# Side-chain changes in a nanobody against Sm D2

The target was small nuclear ribonucleoprotein Sm D2 from Liliopsida.

Target sequence: MAEENQAGKKEEEEFSTGPLSVLMMSVKNNTQVLINCRNNKKLLGRVRAFDRHCNMVLENVREMWTEVPKTGKGKKKALPVNKDRFISKMFLRGDSVIIVLRNPK

Starting nanobody, numbered sequentially rather than by an antibody scheme: QWQLVESGGGLVQAGGSLRLSCTASGFLESDAIMGWYRQTAGNEREWVAFILGEGLTVYADSVKGRFTISRDNAKNTVYLQMNSLKPEDTAVYYCAASNAFNFGNRHWGQGTPVTVSS

Predicted structure:
Amino acid sequence: MAEENQAGKKEEEEFSTGPLSVLMMSVKNNTQVLINCRNNKKLLGRVRAFDRHCNMVLENVREMWTEVPKTGKGKKKALPVNKDRFISKMFLRGDSVIIVLRNPK
Amino acid sequence: QWQLVESGGGLVQAGGSLRLSCTASGFLESDAIMGWYRQTAGNEREWVAFILGEGLTVYADSVKGRFTISRDNAKNTVYLQMNSLKPEDTAVYYCAASNAFNFGNRHWGQGTPVTVSS
């Protein structure tokens, strides 16, 4: 029992001071982060839970991306269109994460 | 319920600048997501920029480096400074606000037209 409590406390201390503190602060303070993902998608939301591999459960997410619409006849390339959608809760694999930006202040 | 009023649109030559303003009636929470969208005839509204609270900003690639979103919480106002304007920036610009904790519920302004002539 004491060893399990001490192991959990040590992991929490590492998450509070190490590079994953950006995610821990989102969990603790209920604040949003911006995550740039490998598929050129951006996720604006808050971290509900995470692990040491940056796998995450995110809540109240605004997913943002850009598409080039398909065009039919002989026209020049269509201009990109910026789209978004709302996702109430999602799991994000850590290997999809490129950059996490926290909300300042 | 919030009511959003945009202003600052108009006609400007390419390369010029405009500053859009969006003032909310009532009190905006500090964690509200505020932003700008734009729409041309026959097309869906597309996002341009977002700002949270006093800090985090997100820009569409098409406007990055040219547009700056900012926020004055004392005035319940969000701004969009648009520099180096191009004819393809011509659109009706809409302010939007949402509570960070409400599912997908956005509130829209009525829009302010921007025309960029060559």

All structures here were predicted, and every outcome was computed from their interfaces rather than measured.

## 1. Phe50 in CDR2

Changing the binder's phenylalanine 50 to aspartate was predicted to diminish binding, so the starting design remained the reference, meaning the best design so far. The ring had rested against target Arg62 and Met64. The mutant could not be placed reliably, but a short carboxylate was probably a poor substitute for that broad nonpolar surface.

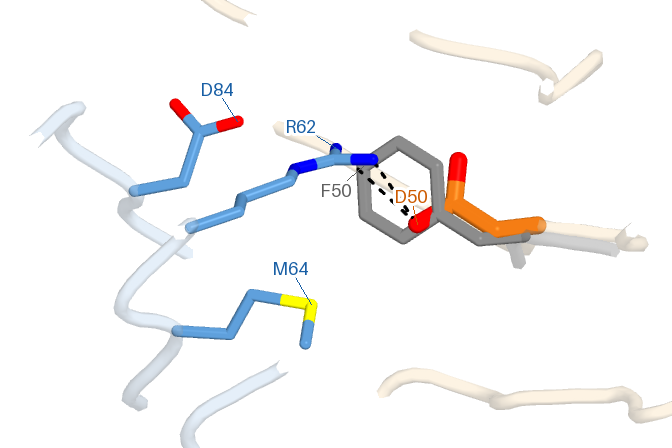
Phenylalanine 50 to aspartate, with the old side chain gray, the new one orange, and target Arg62, Met64 and Asp84 blue. Throughout, dashed lines are the polar contacts of just the one model drawn; the text goes by what most predictions agree on, which may be fewer bonds.

## 2. Phe101 in CDR3

The phenylalanine 101 to serine mutant scored above the reference and replaced it. Phe101 had leaned on target Arg46, whereas serine made no consistent contact. A small polar residue may have suited the loop better, though the contacts alone did not explain the gain.

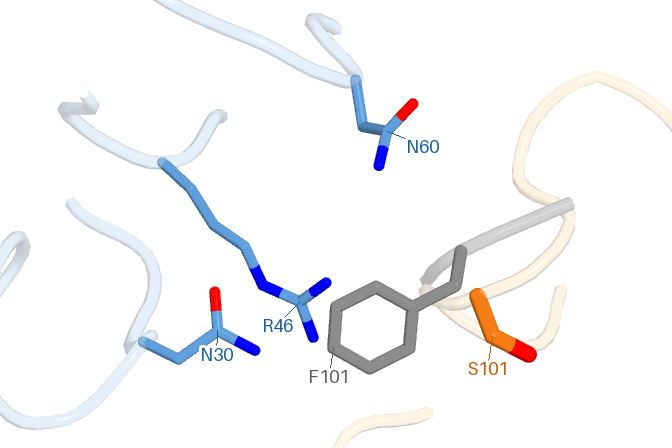
Phenylalanine 101 to serine, with target Asn30, Arg46 and Asn60.

## 3. Arg106 in CDR3

Arginine 106 to glycine brought a predicted loss and was dropped. The salt bridge to target Asp84 disappeared, and glycine, having no side chain, offered nothing in its place. Binder Phe50 also lost contact with target Arg62.

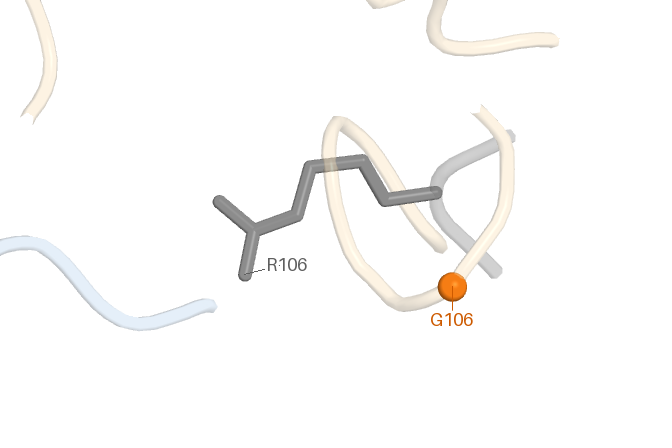
Arginine 106 to glycine, with the old binder laid onto the new pose and no target residue close enough to draw.

## 4. Val58 in CDR2

With valine 58 changed to tyrosine, the design ranked far lower. Valine had sat against the target's hydrophobic Leu34 and Met64. No dependable pose emerged for the mutant, so it is only an inference that the large phenol ring needed more room than this patch offered.

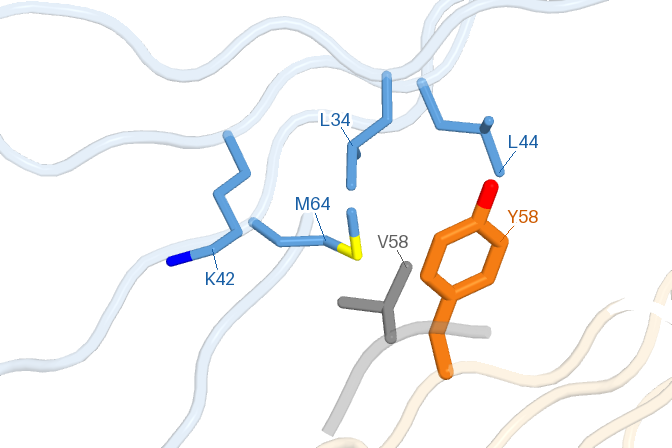
Valine 58 to tyrosine, with target Leu34, Lys42, Leu44 and Met64.

## 5. Arg106 in CDR3

The predicted effect of arginine 106 to valine was strongly negative. The change removed the charge that had paired with target Asp84, and the binder's placement became uncertain. A short, branched side chain probably lacked the reach to make a replacement contact.

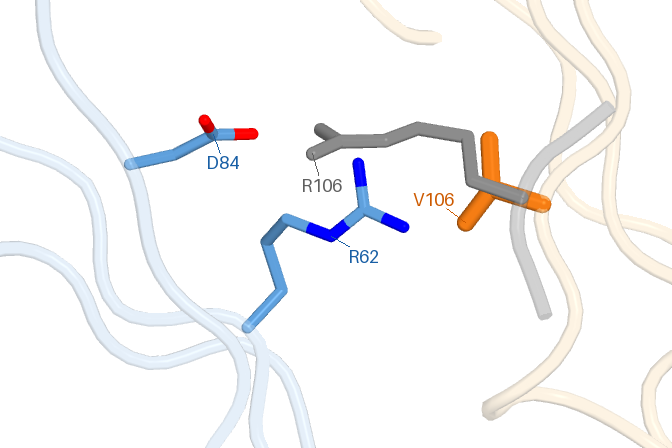
Arginine 106 to valine, with the mutant laid onto the earlier design's pose beside target Arg62 and Asp84.

## 6. Leu56 in CDR2

Leucine 56 to aspartate scored far below the reference. Leucine had touched target Leu34 and Asn103. Aspartate stayed against Asn103 and hydrogen-bonded to its backbone, but lost Leu34. The backbone of binder Ala100 also gained a bond to target Asn60. These bonds apparently could not repay the cost of trading a hydrophobic contact for a charge.

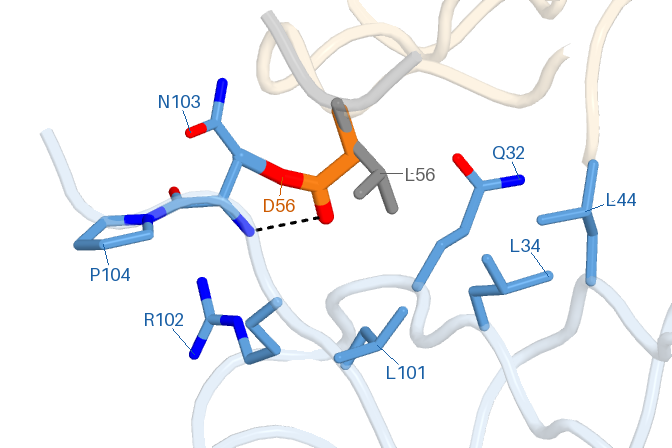
Leucine 56 to aspartate, with target residues including Leu34, Leu101 and Asn103.

## 7. Leu52 in CDR2

Changing leucine 52 to histidine was predicted to diminish binding. Leucine had spanned target Gln32 and Leu44, while histidine contacted only Gln32, to which it also hydrogen-bonded. The nonpolar contact with Leu44 may have been worth more than the new polar one.

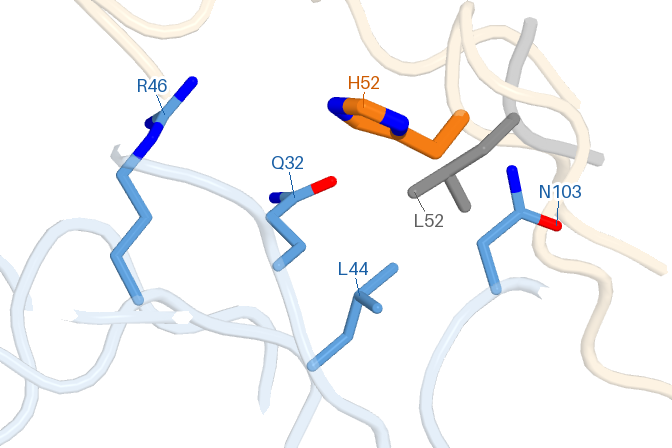
Leucine 52 to histidine, with target Gln32, Leu44, Arg46 and Asn103.

## 8. Phe103 in CDR3

The phenylalanine 103 to tryptophan mutant ranked about level with the reference and was not kept. Phenylalanine had met target Phe86. Tryptophan retained that contact, reached target Gln32, Leu44, Asn60 and Arg62, and hydrogen-bonded to Arg62 through its backbone. The site seemed to accept either aromatic residue, but the wider footprint brought no predicted advantage.

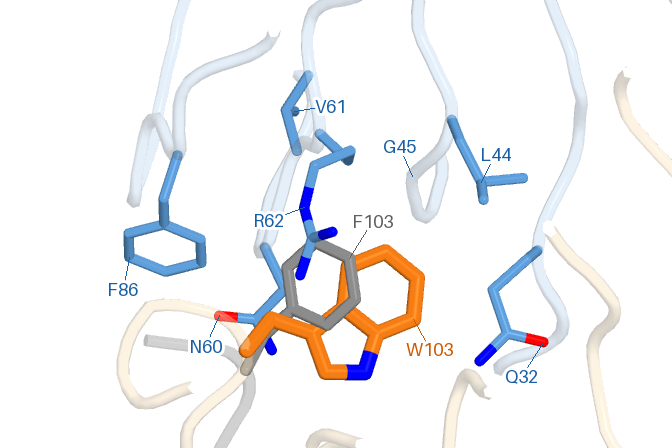
Phenylalanine 103 to tryptophan, with target residues including Gln32, Leu44, Asn60, Arg62 and Phe86.

## 9. Ser98 in CDR3

Serine 98 to leucine left predicted binding essentially unchanged, so serine stayed. Its hydrogen bond to target Arg62 gave way to a glancing contact in the mutant. Other contacts shifted both ways and may have cancelled out: binder Trp47, for example, gained a hydrogen bond to the backbone of target Trp65, while binder Glu44 lost its salt bridge to target Lys83.

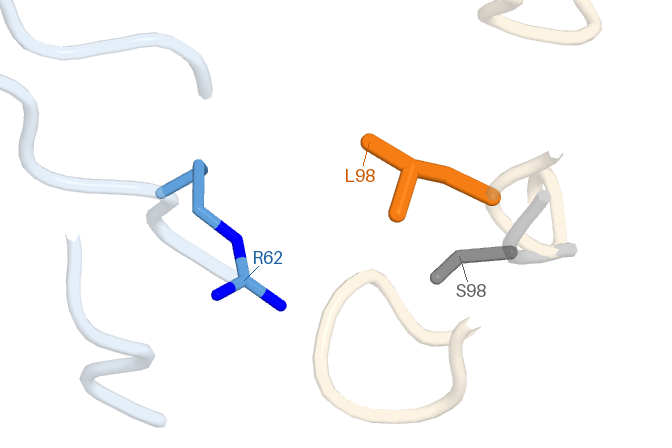
Serine 98 to leucine, with target Arg62.

## 10. Leu52 in CDR2

A predicted loss followed the change of leucine 52 to arginine. Arginine preserved the contacts with target Gln32 and Leu44 and added hydrogen bonds to the target backbone at Leu44 and Asn60. Among several shifts elsewhere, binder Asp31 exchanged its salt bridge with target Arg46 for a hydrogen bond to Gln32. Together with the histidine result, this suggested that position 52 preferred a nonpolar side chain.

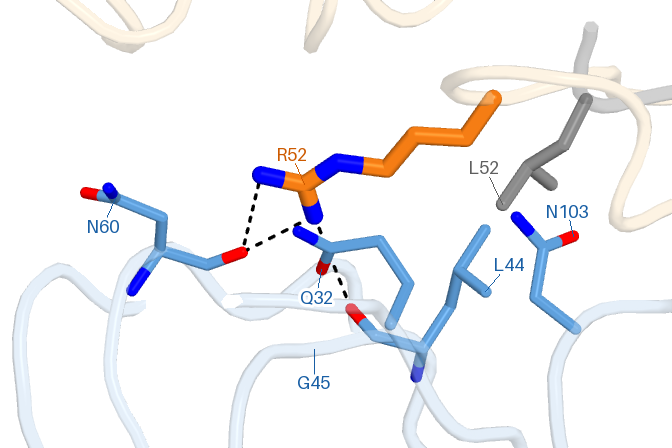
Leucine 52 to arginine, with target Gln32, Leu44, Gly45, Asn60 and Asn103.

## 11. Leu56 in CDR2

Leucine 56 to tyrosine ranked lower than the reference. The ring held on to target Leu34 but touched Leu101 in place of Asn103. Retaining hydrophobic contact may explain why it fared less badly than aspartate, although leucine's shape still appeared the better fit.

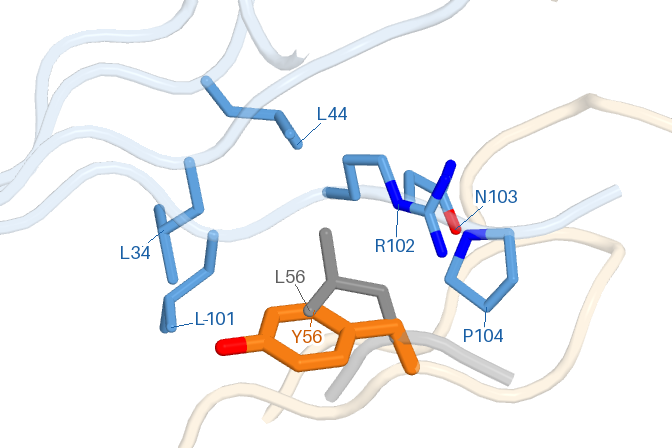
Leucine 56 to tyrosine, with target residues including Leu34, Leu101 and Asn103.

## 12. Arg106 in CDR3

The predicted effect of arginine 106 to phenylalanine was neutral, and arginine was retained. The mutant lost the salt bridge to target Asp84, but its ring lay against target Arg62, and other contacts rearranged. The charge was therefore replaceable. Given the glycine and valine results, what probably mattered was a side chain large enough to reach the target.

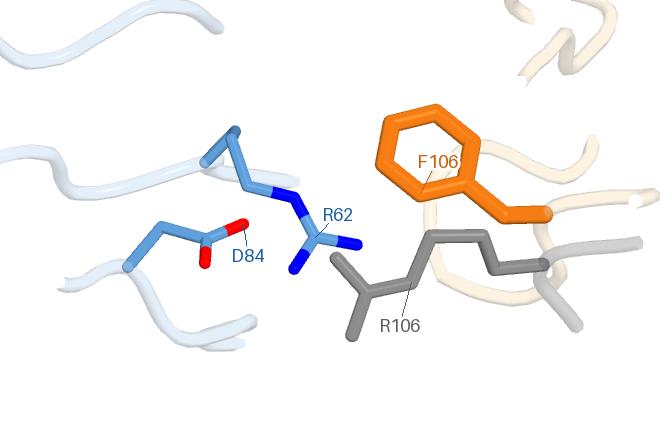
Arginine 106 to phenylalanine, with target Arg62 and Asp84.

## 13. Asp31 in CDR1

Aspartate 31 to threonine scored about the same as the reference and was not adopted. Aspartate had formed a salt bridge with target Arg46, while threonine only grazed target Gln32. That bridge seemed to contribute little, as often happens when water competes for charged groups.

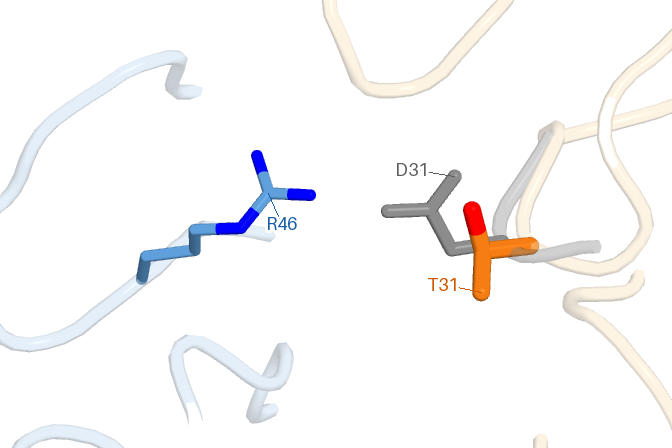
Aspartate 31 to threonine, with target Arg46.

## 14. Val58 in CDR2

For valine 58 to methionine, the predicted effect was negative. Both residues touched target Leu34 and Met64, and contacts elsewhere were both gained and lost, giving no clear explanation. Since tyrosine had fared even worse, a compact side chain probably fitted here better than a long or bulky one.

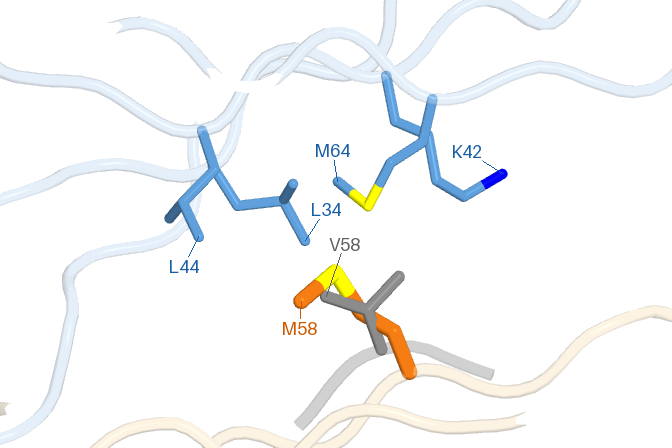
Valine 58 to methionine, with target Leu34, Lys42, Leu44 and Met64.

## 15. Met34 in CDR1

Changing the binder's methionine 34 to valine was predicted to boost binding, and it joined Ser101 in the reference. Neither residue touched the target consistently, so the effect was presumably indirect, perhaps through the seating of the loops. The backbone of binder Ala100 gained hydrogen bonds to target Arg46 and Asn60, and binder Trp47 gained one to the backbone of target Trp65. Binder Phe50 and Glu54 lost contact with target Arg62 and Asn103, respectively.

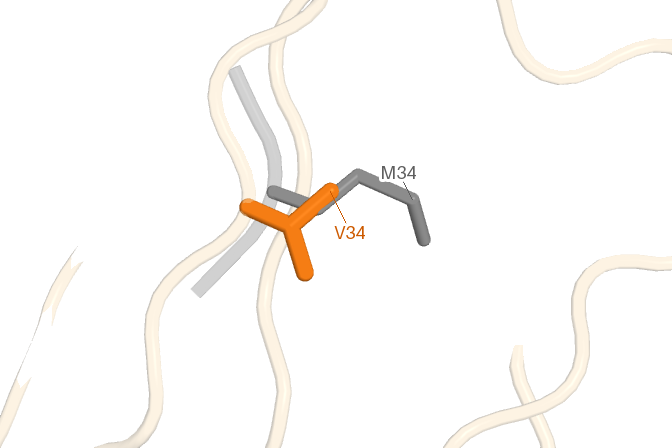
Methionine 34 to valine, with no target residue close enough to draw.

## 16. Arg106 in CDR3

On the updated reference, arginine 106 to glycine gave a large predicted loss. Glycine removed a possible repulsion with target Arg62, but also the salt bridge to target Asp84. Backbone hydrogen bonds went too, from binder Ala100 to target Arg46 and Asn60, and from binder Phe103 to Asn60. The added flexibility may have unsettled the wider loop.

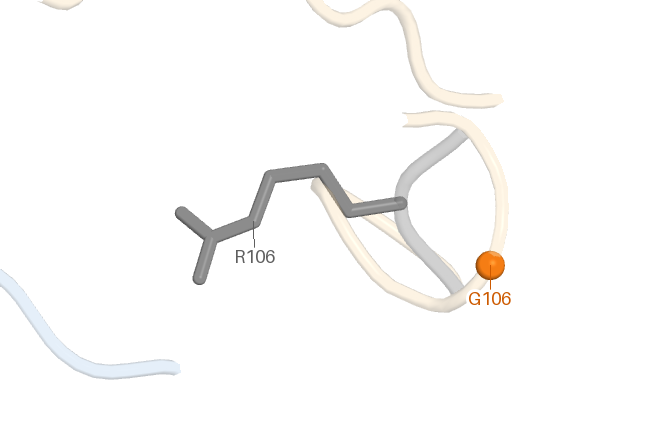
Arginine 106 to glycine, with the old binder superimposed on the new pose and no target residue within drawing range.

## 17. Ile33 in CDR1

The isoleucine 33 to leucine mutant ranked higher and became the reference, carrying Val34 and Ser101 with it. Both isomers lay against target Leu44 and Arg62, so no new partner accounted for the gain. Moving the branch point farther from the backbone may have improved the fit against the same surface.

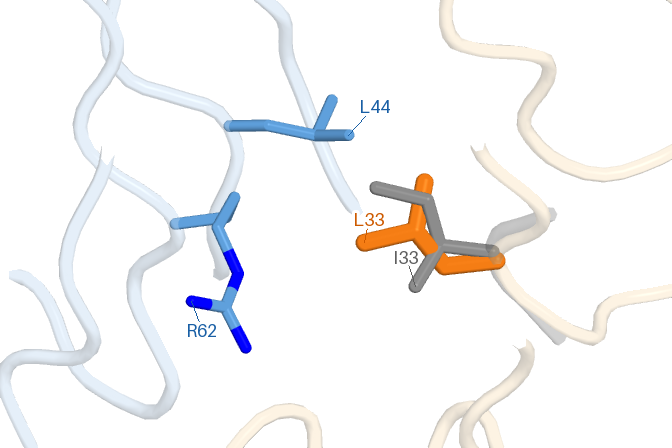
Isoleucine 33 to leucine, with target Leu44 and Arg62.

## 18. Gly104 in CDR3

Glycine 104 to isoleucine scored below the reference. Glycine had only brushed target Asn60, Arg62 and Phe86. Isoleucine made fuller contact with Phe86, but the backbones of binder Ala100 and Phe103 lost their hydrogen bonds to Asn60. The bulky, branched residue may have distorted the loop.

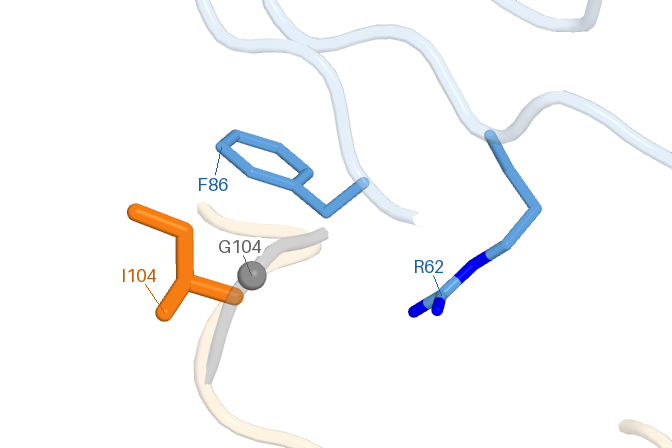
Glycine 104 to isoleucine, with target Arg62 and Phe86.

## 19. Gly104 in CDR3

Glycine 104 to serine made no appreciable difference to predicted binding, and glycine stayed. Serine also settled against target Phe86, but the loop's hydrogen bonds to target Asn60 survived. This suggested that the position had room for a small side chain.

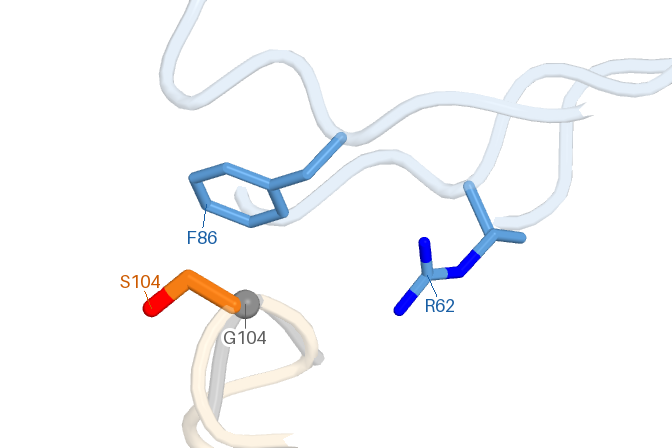
Glycine 104 to serine, with target Arg62 and Phe86.

## The final design

The overall best design combined isoleucine 33 to leucine, methionine 34 to valine and phenylalanine 101 to serine. It ranked far higher than the start, and its interface was predicted with confidence.

Final sequence: QWQLVESGGGLVQAGGSLRLSCTASGFLESDALVGWYRQTAGNEREWVAFILGEGLTVYADSVKGRFTISRDNAKNTVYLQMNSLKPEDTAVYYCAASNASNFGNRHWGQGTPVTVSS

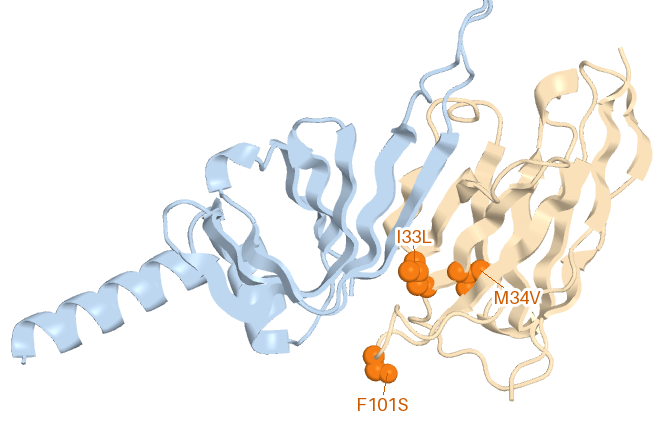
The whole final complex, with the target pale blue, the binder pale orange, and side chains that differ from the start as orange spheres.

## What this target wants from a binder

The predictions favored nonpolar side chains of the right size against the target strands bearing Leu34, Leu44, Arg62 and Met64. On the binder, that meant leucine at 33, 52 and 56, phenylalanine at 50, and a compact valine at 58. Framework residues Tyr37, Glu46 and Trp47 added contacts and hydrogen bonds along target Asn82 to Asp84, although they were never varied.

In CDR3, the predictions favored a loop whose backbone could hydrogen-bond to target Asn60 and Arg62. It carried serine at 101, and accepted either phenylalanine or tryptophan at 103 and glycine or serine at 104. Position 106 appeared to need reach, supplied by arginine to target Asp84 or by phenylalanine to target Arg62. Valine was preferred to methionine at binder position 34 despite making no steady contact.

The changes to avoid, by these predictions, were aspartate at 50 or 56, histidine or arginine at 52, larger residues at 56 or 58, isoleucine at 104, and small residues at 106. Extra contacts or hydrogen bonds were not enough by themselves to improve predicted binding, especially when they displaced a good hydrophobic fit.